# An antibody Fv against the arginine face of a sulfite reductase

An arginine, long and positively charged, projects from a helix on our target, with lysines, tyrosines and valines nearby. The target is a sulfite reductase from unclassified Desulfobacterales, possibly just one domain of it, and the binder is an antibody Fv.

Target sequence: MPTVEYEGKTFTVDEDGFIDNFENWSPEWVRYVKTVEGIEELNDEHHKCVDFLQEYYKKNGIAPMVRVFSKVTGYKLKHIYELFPSGPGKGACKMAGLPKPTGCV

Starting design: VH: EVQLQQSGAELVRPGALVKLSCKASGFNLTNIIMHWVKQRPEQGLEWIGWIFAGFGLTIYDPRFRGKASITADTSSNTAYLQLSSLTSEDAAVYYCATDTGGDTDAMEYWGQGTTLTVSA VL: DIQMTQSPSSLFASLGGKVTITCKASQDILKYLAWFQHKPGKGPRLLIHYASTLQPGIPSRFSGSGSGRDYSFSISNLEPEDIATYYCLQVSDGDTFGGGTKLEIK

Structure prediction before any mutation:
């Protein structure tokens, strides 16, 4: 599997760039994905999304459906794309260290 | 395998209340979204709303607020659609349908439908 | 509220032919659109999600495309089993079905 090195940390990723094990997630991973997404600064809304996604995944063992993500955070799908240019899956779930969501690549 | 078994046909009077059920098997209802959809021959398919019992979330199309109430009983793995103040316009086939997994937009599995008839 | 305009409302086509159905959304739905087949006496069948992704087991003669507000669904090499009503569904903000397209084959 490919690896990524960022700020002194090495991450193993799948073919789509998702971290291979949620337990290897760290703040350095967040900053790496920020760079890949082209996000200039992470704000409270980004952190709210990542925190929700991680909490959901820890409790349920899978990523939330996009409509659950949107409803619980209160963010419309378009706004999630504004926060994460690659969208709720390839952007937000990836930053949160979750596995690639089914069906929305 | 995922299966959605809906309750049998209903014949009810105008002004009454009915509660339709959709029993899921092959997955835990707390982990999925359950949709309800109305079908009348001349009106096509109309989305009523969905429930995500695991987060206590219920969402309705505005046209069904005050008409429909969606609930779930996670212990019996069953979702419910309650329709109140029935009129002839509520006579239809009602479907439950679900999304499973990380894909948030696919009503991949559907129940067989429940026919509701409203008679004077 | 997102409104979906599906066209045409009915189609007549020949076996082996091709048909195209369109759906136009009242706003950008970011490809969050699905296509369903509905036959009398059965529940709807999901054919395509995310505008163009075929469900497992769906023949490749079914296809979908589009972005923004404008989406198309096509069936090539029409077979008798394709006689049905077809619906689009947007899932970007709430859920809204298109009005449906009844396909008849001669």
């Amino acid at each position: 599997m490919p690896t990524v090195e960022y700020e002194g940390k090495t991450f193993t990723v799948d073919e789509d760039g998702f971290i291979d094990n949620f337990e290897n997630w760290s703040p350095e991973w967040v900053r790496y994905v920020k760079t890949v997404e082209g996000i200039e600064e992470l704000n409270d809304e980004h952190h709210k999304c990542v925190d929700f996604l991680q909490e959901y995944y820890k409790k349920n063992g899978i990523a939330p459906m996009v409509r659950v993500f949107s409803k619980v955070t209160g963010y419309k799908l378009k706004h999630i794309y504004e926060l994460f240019p690659s969208g709720p899956g390839k952007g937000a779930c990836k930053m949160a260290g979750l596995p690639k969501p089914t069906g929305c690549v | 395998e995922v299966q959605l078994q809906q309750s049998g046909a209903e014949l009810v009077r105008p002004g009454a209340l009915v509660k339709l059920s959709c029993k899921a098997s092959g997955f835990n209802l707390t982990n999925i979204i359950m949709h309800w959809v109305k079908q009348r021959p001349e009106q096509g398919l109309e989305w009523i709303g969905w429930i995500f019992a695991g987060f206590g979330l219920t969402i309705y199309d505005p046209r069904f607020r005050g008409k429909a109430s969606i609930t779930a009983d996670t212990s019996s793995n069953t979702a419910y659609l309650q329709l109140s103040s029935l009129t002839s316009e509520d006579a239809a086939v009602y479907y439950c349908a679900t999304d499973t997994g990380g894909d948030t937009d696919a009503m991949e599995y559907w129940g067989q439908g429940t026919t509701l008839t409203v008679s004077a | 509220d997102i409104q979906m305009t599906q066209s045409p409302s009915s189609l007549f086509a020949s076996l082996g032919g091709k048909v195209t159905i369109t759906c136009k959304a009242s706003q950008d739905i970011l490809k969050y659109l699905a296509w369903f087949q509905h036959k009398p006496g059965k529940g709807p069948r999901l054919l395509i999600h995310y505008a163009s992704t075929l469900q497992p087991g769906i023949p490749s003669r079914f296809s979908g495309s589009g972005s923004g507000r404008d989406y198309s669904f096509s069936i090539s090499n029409l077979e008798p089993e394709d006689i049905a009503t077809y619906y689009c569904l947007q899932v970007s903000d709430g859920d809204t079905f298109g009005g449906g397209t009844k396909l008849e084959i001669k």

Every structure here is computed, and every change in binding is a model's judgment of the predicted interface rather than a measurement. Numbering runs sequentially along each chain.

At the start, that arginine, target Arg67, forms salt bridges with heavy Asp99 and light Asp95 and touches heavy Ile33, His35 and Trp50. To one side, CDR-H2 covers target Tyr56 and Val72. To the other, light Leu30 and Tyr32 meet target Leu77 and Tyr81. Each trial mutates the best design so far, called the parent.

## The helices beneath CDR-H2 and CDR-L1

Q: What does heavy Ile32Asn/Phe55Tyr do?

A: The predicted effect is positive, and this becomes the parent. In CDR-H1, Ile32 only grazes target Met65, and Asn32 has no lasting contact. In CDR-H2, Tyr55 keeps the phenylalanine's contacts with target Phe52, Tyr56 and Val72. Both mutations add polarity, but the contacts explain little, and neither can be credited alone.

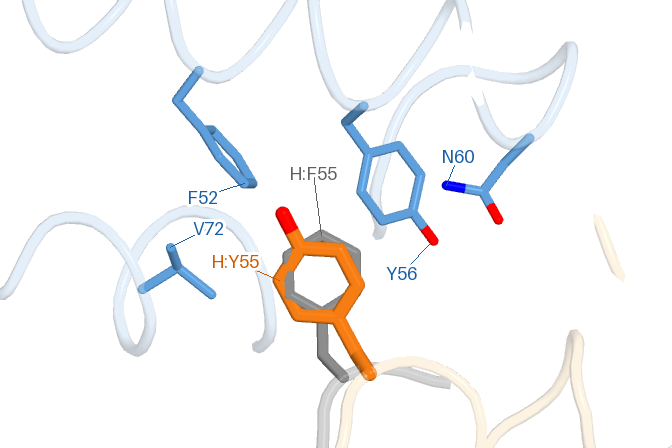
Heavy Phe55Tyr, with the old side chain in gray, the new one in orange, and target Phe52, Tyr56, Asn60 and Val72 in blue. Dashes in these pictures mark polar contacts in a single prediction; the text follows the consensus of the predictions, so the two can differ.

Q: How about two acids, light Leu30Asp/Ser92Asp?

A: The pair underperforms in silico. Asp92 in CDR-L3 gains a salt bridge to target Lys76, but Asp30 in CDR-L1 gives up the leucine's hold on target Leu77 and Tyr81, and the binder shifts. The new charge pair may not repay the lost hydrophobic contact.

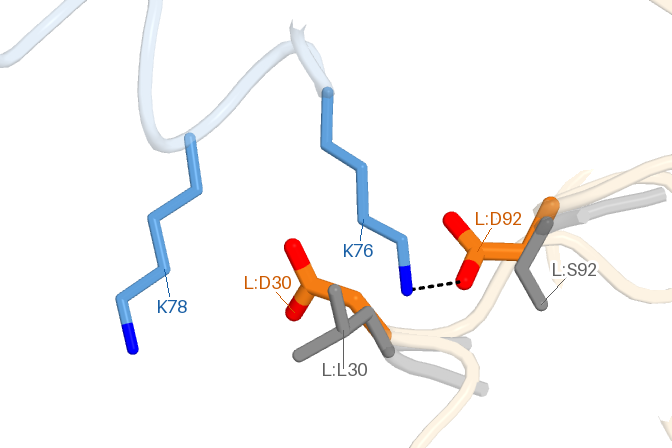
Light Leu30Asp/Ser92Asp beside target Lys76 and Lys78.

## The light chain loops and the edge of CDR-H2

Q: What happens with light Tyr32Gln/Asp95Glu?

A: It is predicted to destabilize the complex severely, leaving no reliable binding arrangement. In the parent, Tyr32 lies against target Val66, Leu77 and Tyr81 and hydrogen bonds to the last, while Asp95 pairs with target Arg67. Glutamine lacks the ring and glutamate reaches farther, so either could contribute.

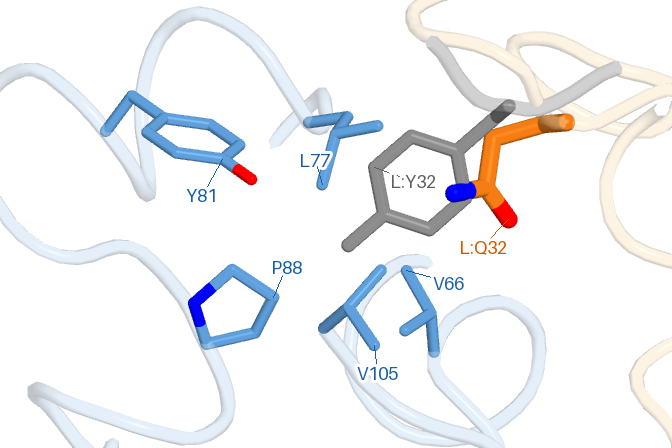
Light Tyr32Gln among target Val66, Leu77, Tyr81 and Val105.

Q: And light Tyr50Asp/Asp93Gly?

A: This is expected to reduce affinity sharply, and the binder cannot be placed with confidence. The mutations remove a CDR-L2 ring that rests on target Val105 and a CDR-L3 acid that pairs with target Lys76. Their separate costs are unknown.

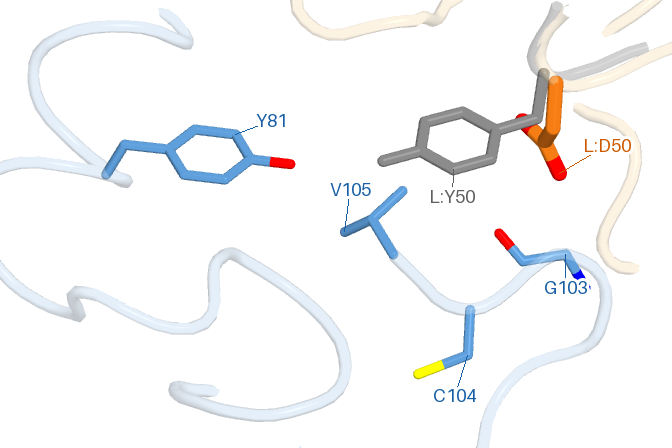
Light Tyr50Asp near target Tyr81, Gly103, Cys104 and Val105.

Q: What comes of heavy Leu57Ile with light Asp95Glu?

A: The predicted effect is negative. Leu57 in CDR-H2 leans on target Lys71, whereas Ile57, branching closer to the backbone, only brushes target Val72. Glu95 keeps the salt bridge to target Arg67, though heavy His35 loses touch with that arginine. Since Glu95 allows a defined complex here, Tyr32Gln looks the likelier cause of the earlier collapse.

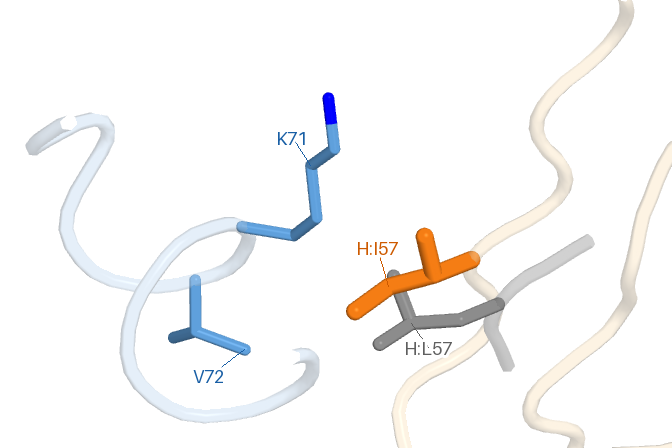
Heavy Leu57Ile beside target Lys71 and Val72.

Q: How does light Tyr50Phe/Asp95Gln fare?

A: It underperforms badly in silico, with no dependable placement. Phe50 retains the ring that meets target Val105 in the parent, while neutral Gln95 cannot form a salt bridge with target Arg67. The missing charge is a plausible cause, but the missing tyrosine hydroxyl could matter too.

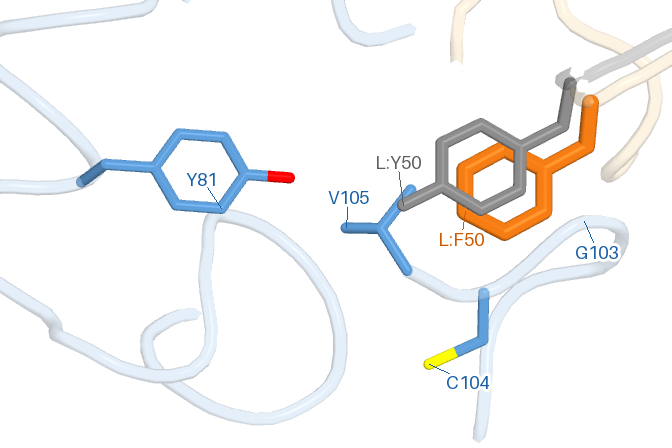
Light Tyr50Phe near target Tyr81, Gly103, Cys104 and Val105.

## CDR-H3, the target's tail and the neighboring loops

Q: What does heavy Gly102Leu/Asp105Gln do in CDR-H3?

A: It is predicted to stabilize the complex, and both mutations carry forward. Gly102 hardly reaches the target, but Leu102 contacts target Met65, Pro101 and Thr102 and makes a backbone hydrogen bond with Thr102. Gln105 surrenders the aspartate's contacts with target Met65 and Val66, including a hydrogen bond to the Val66 backbone.

Meanwhile, heavy Asp103 hydrogen bonds to the backbone of target Val105, and heavy Thr104 settles against that valine. The loop seems to benefit from engaging the target's C-terminal tail more fully.

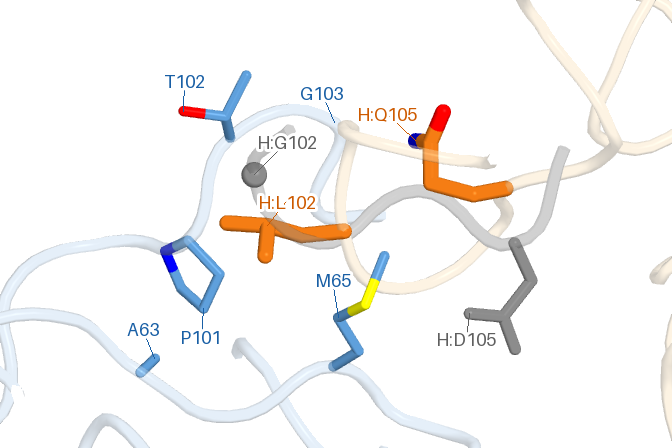
Heavy Gly102Leu/Asp105Gln with target Ala63, Met65, Pro101, Thr102 and Gly103.

Q: What about heavy Tyr55Arg/Gly101His?

A: The predicted effect is about neutral, so the parent stays. Arg55 still lies along target Tyr56 and Val72, probably using its long hydrocarbon stem, but loses Phe52. His101, like the glycine, just skims target Met65 and Thr102. Some hydrogen bonds to the tail disappear without an evident net cost.

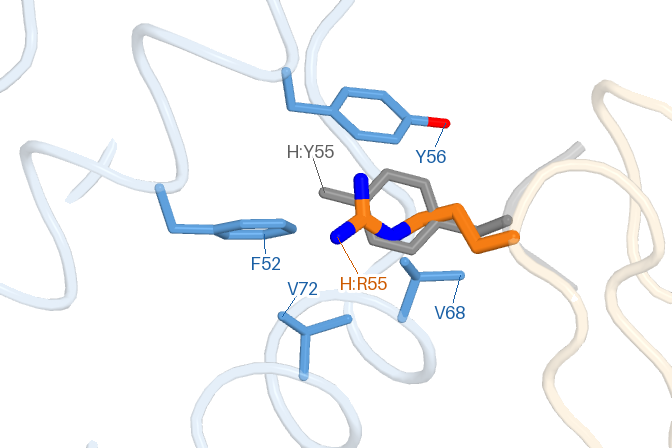
Heavy Tyr55Arg with target Phe52, Tyr56, Val68 and Val72.

Q: What if an acid goes into CDR-H2, with heavy Trp50Glu?

A: The mutation is expected to reduce affinity greatly. Trp50 lies against target Arg67, while Glu50 instead forms a salt bridge with target Lys71. Heavy Ile33 also loses target Met65 and Arg67. A broad aromatic face suits an arginine's flat, charged tip, and the new ion pair apparently cannot replace it.

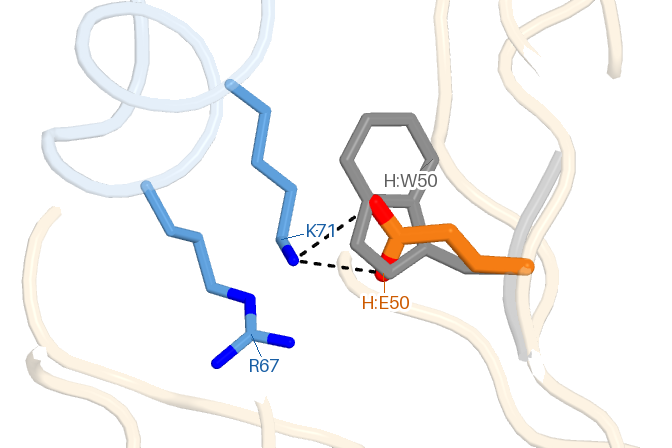
Heavy Trp50Glu with target Arg67 and Lys71.

Q: What follows from light Leu30Pro/Tyr32Lys?

A: The predicted effect is strongly negative, and no credible complex emerges. The parent's two residues together cover target Leu77, Lys78 and Tyr81. Proline constrains the loop and lysine brings positive charge near a target lysine, so either might disrupt the patch.

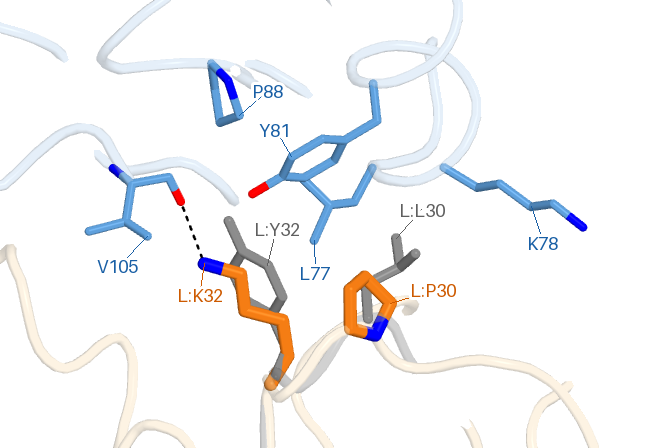
Light Leu30Pro/Tyr32Lys facing target Leu77, Lys78 and Tyr81.

Q: What does the reversion heavy Gln105Asp do?

A: It underperforms the parent in silico. Gln105 scarcely meets target Arg67, whereas Asp105 forms a salt bridge with it and hydrogen bonds to the backbone of target Val66 and Arg67. However, heavy Leu102 and Asp103 lose hydrogen bonds to the tail, and heavy Thr104 leaves target Val105. With Leu102 present, glutamine is favored, perhaps because the acid draws the loop away from the tail.

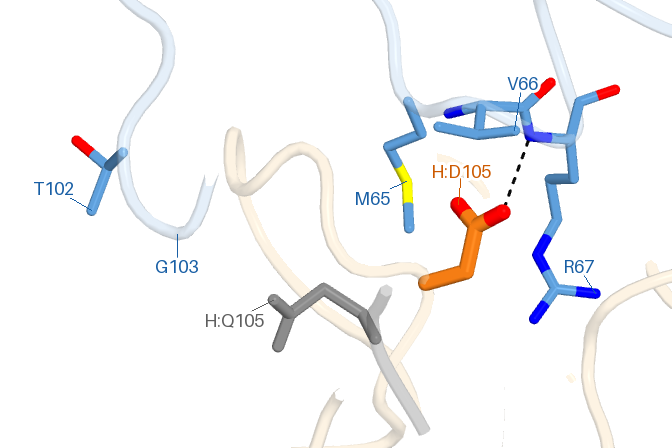
Heavy Gln105Asp with target Met65, Val66, Arg67, Thr102 and Gly103.

## CDR-L3 and CDR-L1, from target Lys71 to Tyr81

Q: What does light Gly94Asp do?

A: It is expected to enhance affinity and joins the parent. Gly94 makes only passing contact with target Arg67, but Asp94 forms a salt bridge with target Lys71. Unlike heavy Glu50, this acid reaches the lysine without sacrificing a large side chain, which may explain the difference. Heavy Leu102 also moves from target Met65 to Gly103 and Val105.

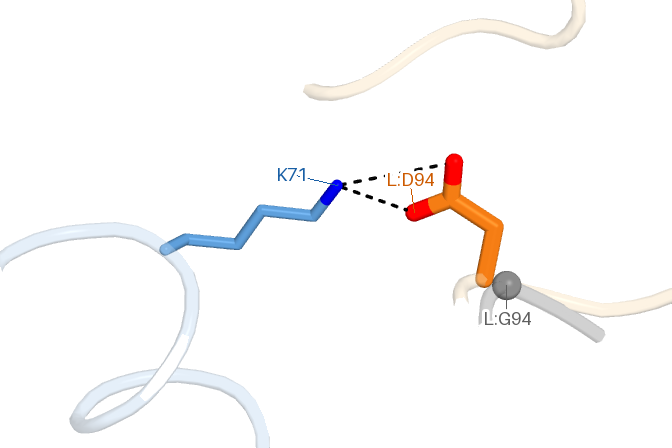
Light Gly94Asp beside target Lys71.

Q: How does light Leu30Ser fare?

A: It is predicted to destabilize the complex markedly. Leucine spans target Leu77, Lys78 and Tyr81, but serine reaches only Tyr81, and heavy Leu102 loses its new tail contacts. A small polar side chain probably leaves too much of this patch uncovered.

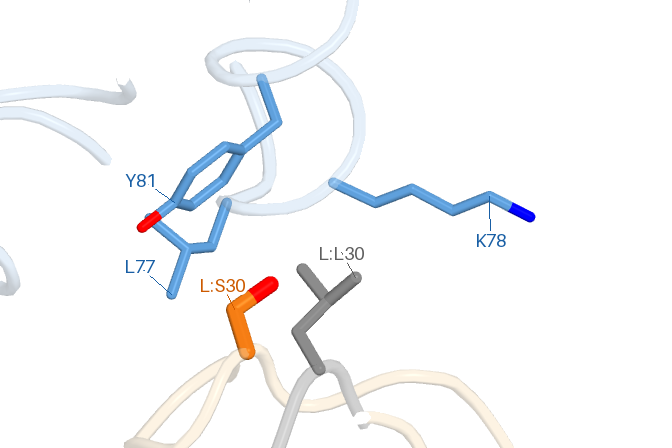
Light Leu30Ser facing target Leu77, Lys78 and Tyr81.

Q: What about heavy Gln105Glu with light Leu30Phe?

A: The predicted effect is negative. Gln105 has no persistent contact in this parent, whereas Glu105 touches target Met65 and hydrogen bonds to the backbone of target Val66. Phe30 meets the same residues as leucine. The binder shifts and heavy Leu102 leaves target Gly103, echoing the trade seen with Asp105, though either mutation could be responsible.

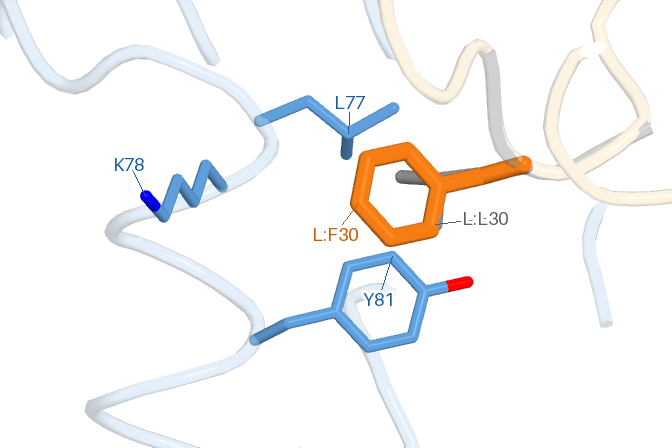
Light Leu30Phe, drawn from the double mutant, with target Leu77, Lys78 and Tyr81.

Q: And light Leu30Phe by itself?

A: It too underperforms in silico. The ring still contacts target Leu77, Lys78 and Tyr81, but heavy Phe52 loses target Met65, and heavy Leu102 loses target Gly103 and Val105. The extra bulk may alter how the whole Fv sits, so shape seems to matter alongside hydrophobicity.

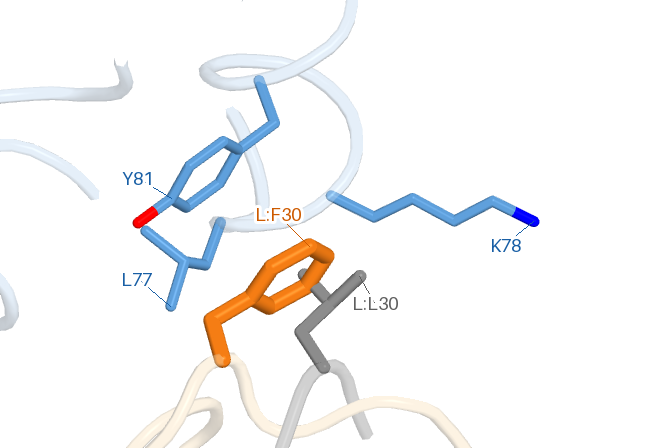
Light Leu30Phe alone, with target Leu77, Lys78 and Tyr81.

Q: What does light Tyr32Phe do?

A: Removing the hydroxyl is expected to reduce affinity. Phe32 rests against target Leu77, Tyr81 and Val105 but cannot make the tyrosine's hydrogen bond to Tyr81. Heavy Asp103 also loses its backbone hydrogen bond to target Gly103. The hydroxyl probably helps position the ring.

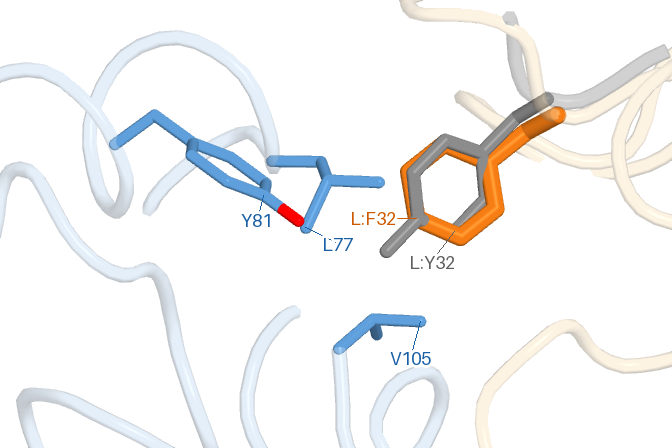
Light Tyr32Phe among target Leu77, Tyr81 and Val105.

Q: What happens with light Tyr32Asn/Asp94Ala?

A: The predicted effect is severely negative, leaving the binder's position uncertain. Asparagine lacks the size and reach of the tyrosine that meets target Leu77 and Tyr81, and alanine cannot pair with target Lys71. The damage cannot be divided between them.

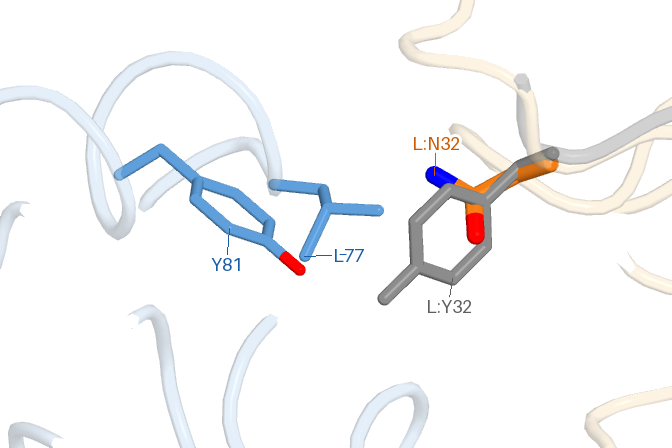
Light Tyr32Asn beside target Leu77 and Tyr81.

## What this target wants

The best design carries heavy Ile32Asn/Phe55Tyr/Gly102Leu/Asp105Gln and light Gly94Asp. It far outperforms the starting design in silico, with a confidently modelled interface.

Final design: VH: EVQLQQSGAELVRPGALVKLSCKASGFNLTNNIMHWVKQRPEQGLEWIGWIFAGYGLTIYDPRFRGKASITADTSSNTAYLQLSSLTSEDAAVYYCATDTGLDTQAMEYWGQGTTLTVSA VL: DIQMTQSPSSLFASLGGKVTITCKASQDILKYLAWFQHKPGKGPRLLIHYASTLQPGIPSRFSGSGSGRDYSFSISNLEPEDIATYYCLQVSDDDTFGGGTKLEIK

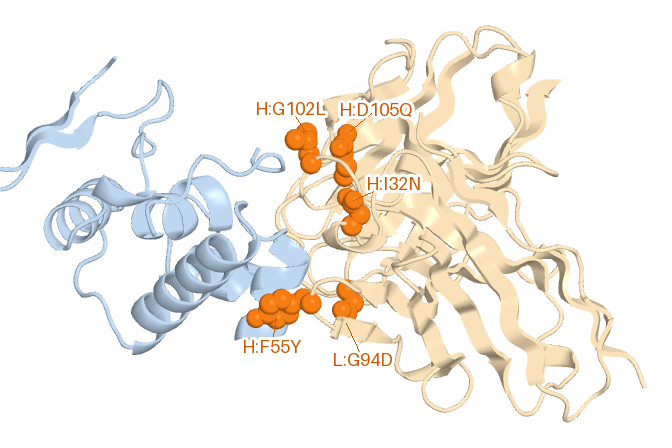
The whole final complex, with the target pale blue, the binder pale orange and the side chains that differ from the start as orange spheres.

The predictions favor surrounding target Arg67 with both an aromatic face, heavy Trp50, and acids, heavy Asp99 and light Asp95. Light Asp93 and Asp94 extend the charge pairing to target Lys76 and Lys71.

On the helix bearing target Leu77 and Tyr81, they favor a medium-sized aliphatic side chain at light 30, with leucine ahead of both serine and phenylalanine. Light 32 does best as tyrosine, which supplies a ring and a hydrogen bond. Heavy 55 appears more tolerant, with tyrosine or arginine able to lie across target Tyr56 and Val72. In CDR-H3, the favored arrangement puts heavy Leu102, Asp103 and Thr104 against the target's tail, with neutral glutamine at heavy 105.

What the predictions discourage is gaining a salt bridge at the expense of an existing fit. Acids at heavy 50 and heavy 105 each make one and still do worse, while the acid at light 94 helps by replacing a glycine that had little contact to lose.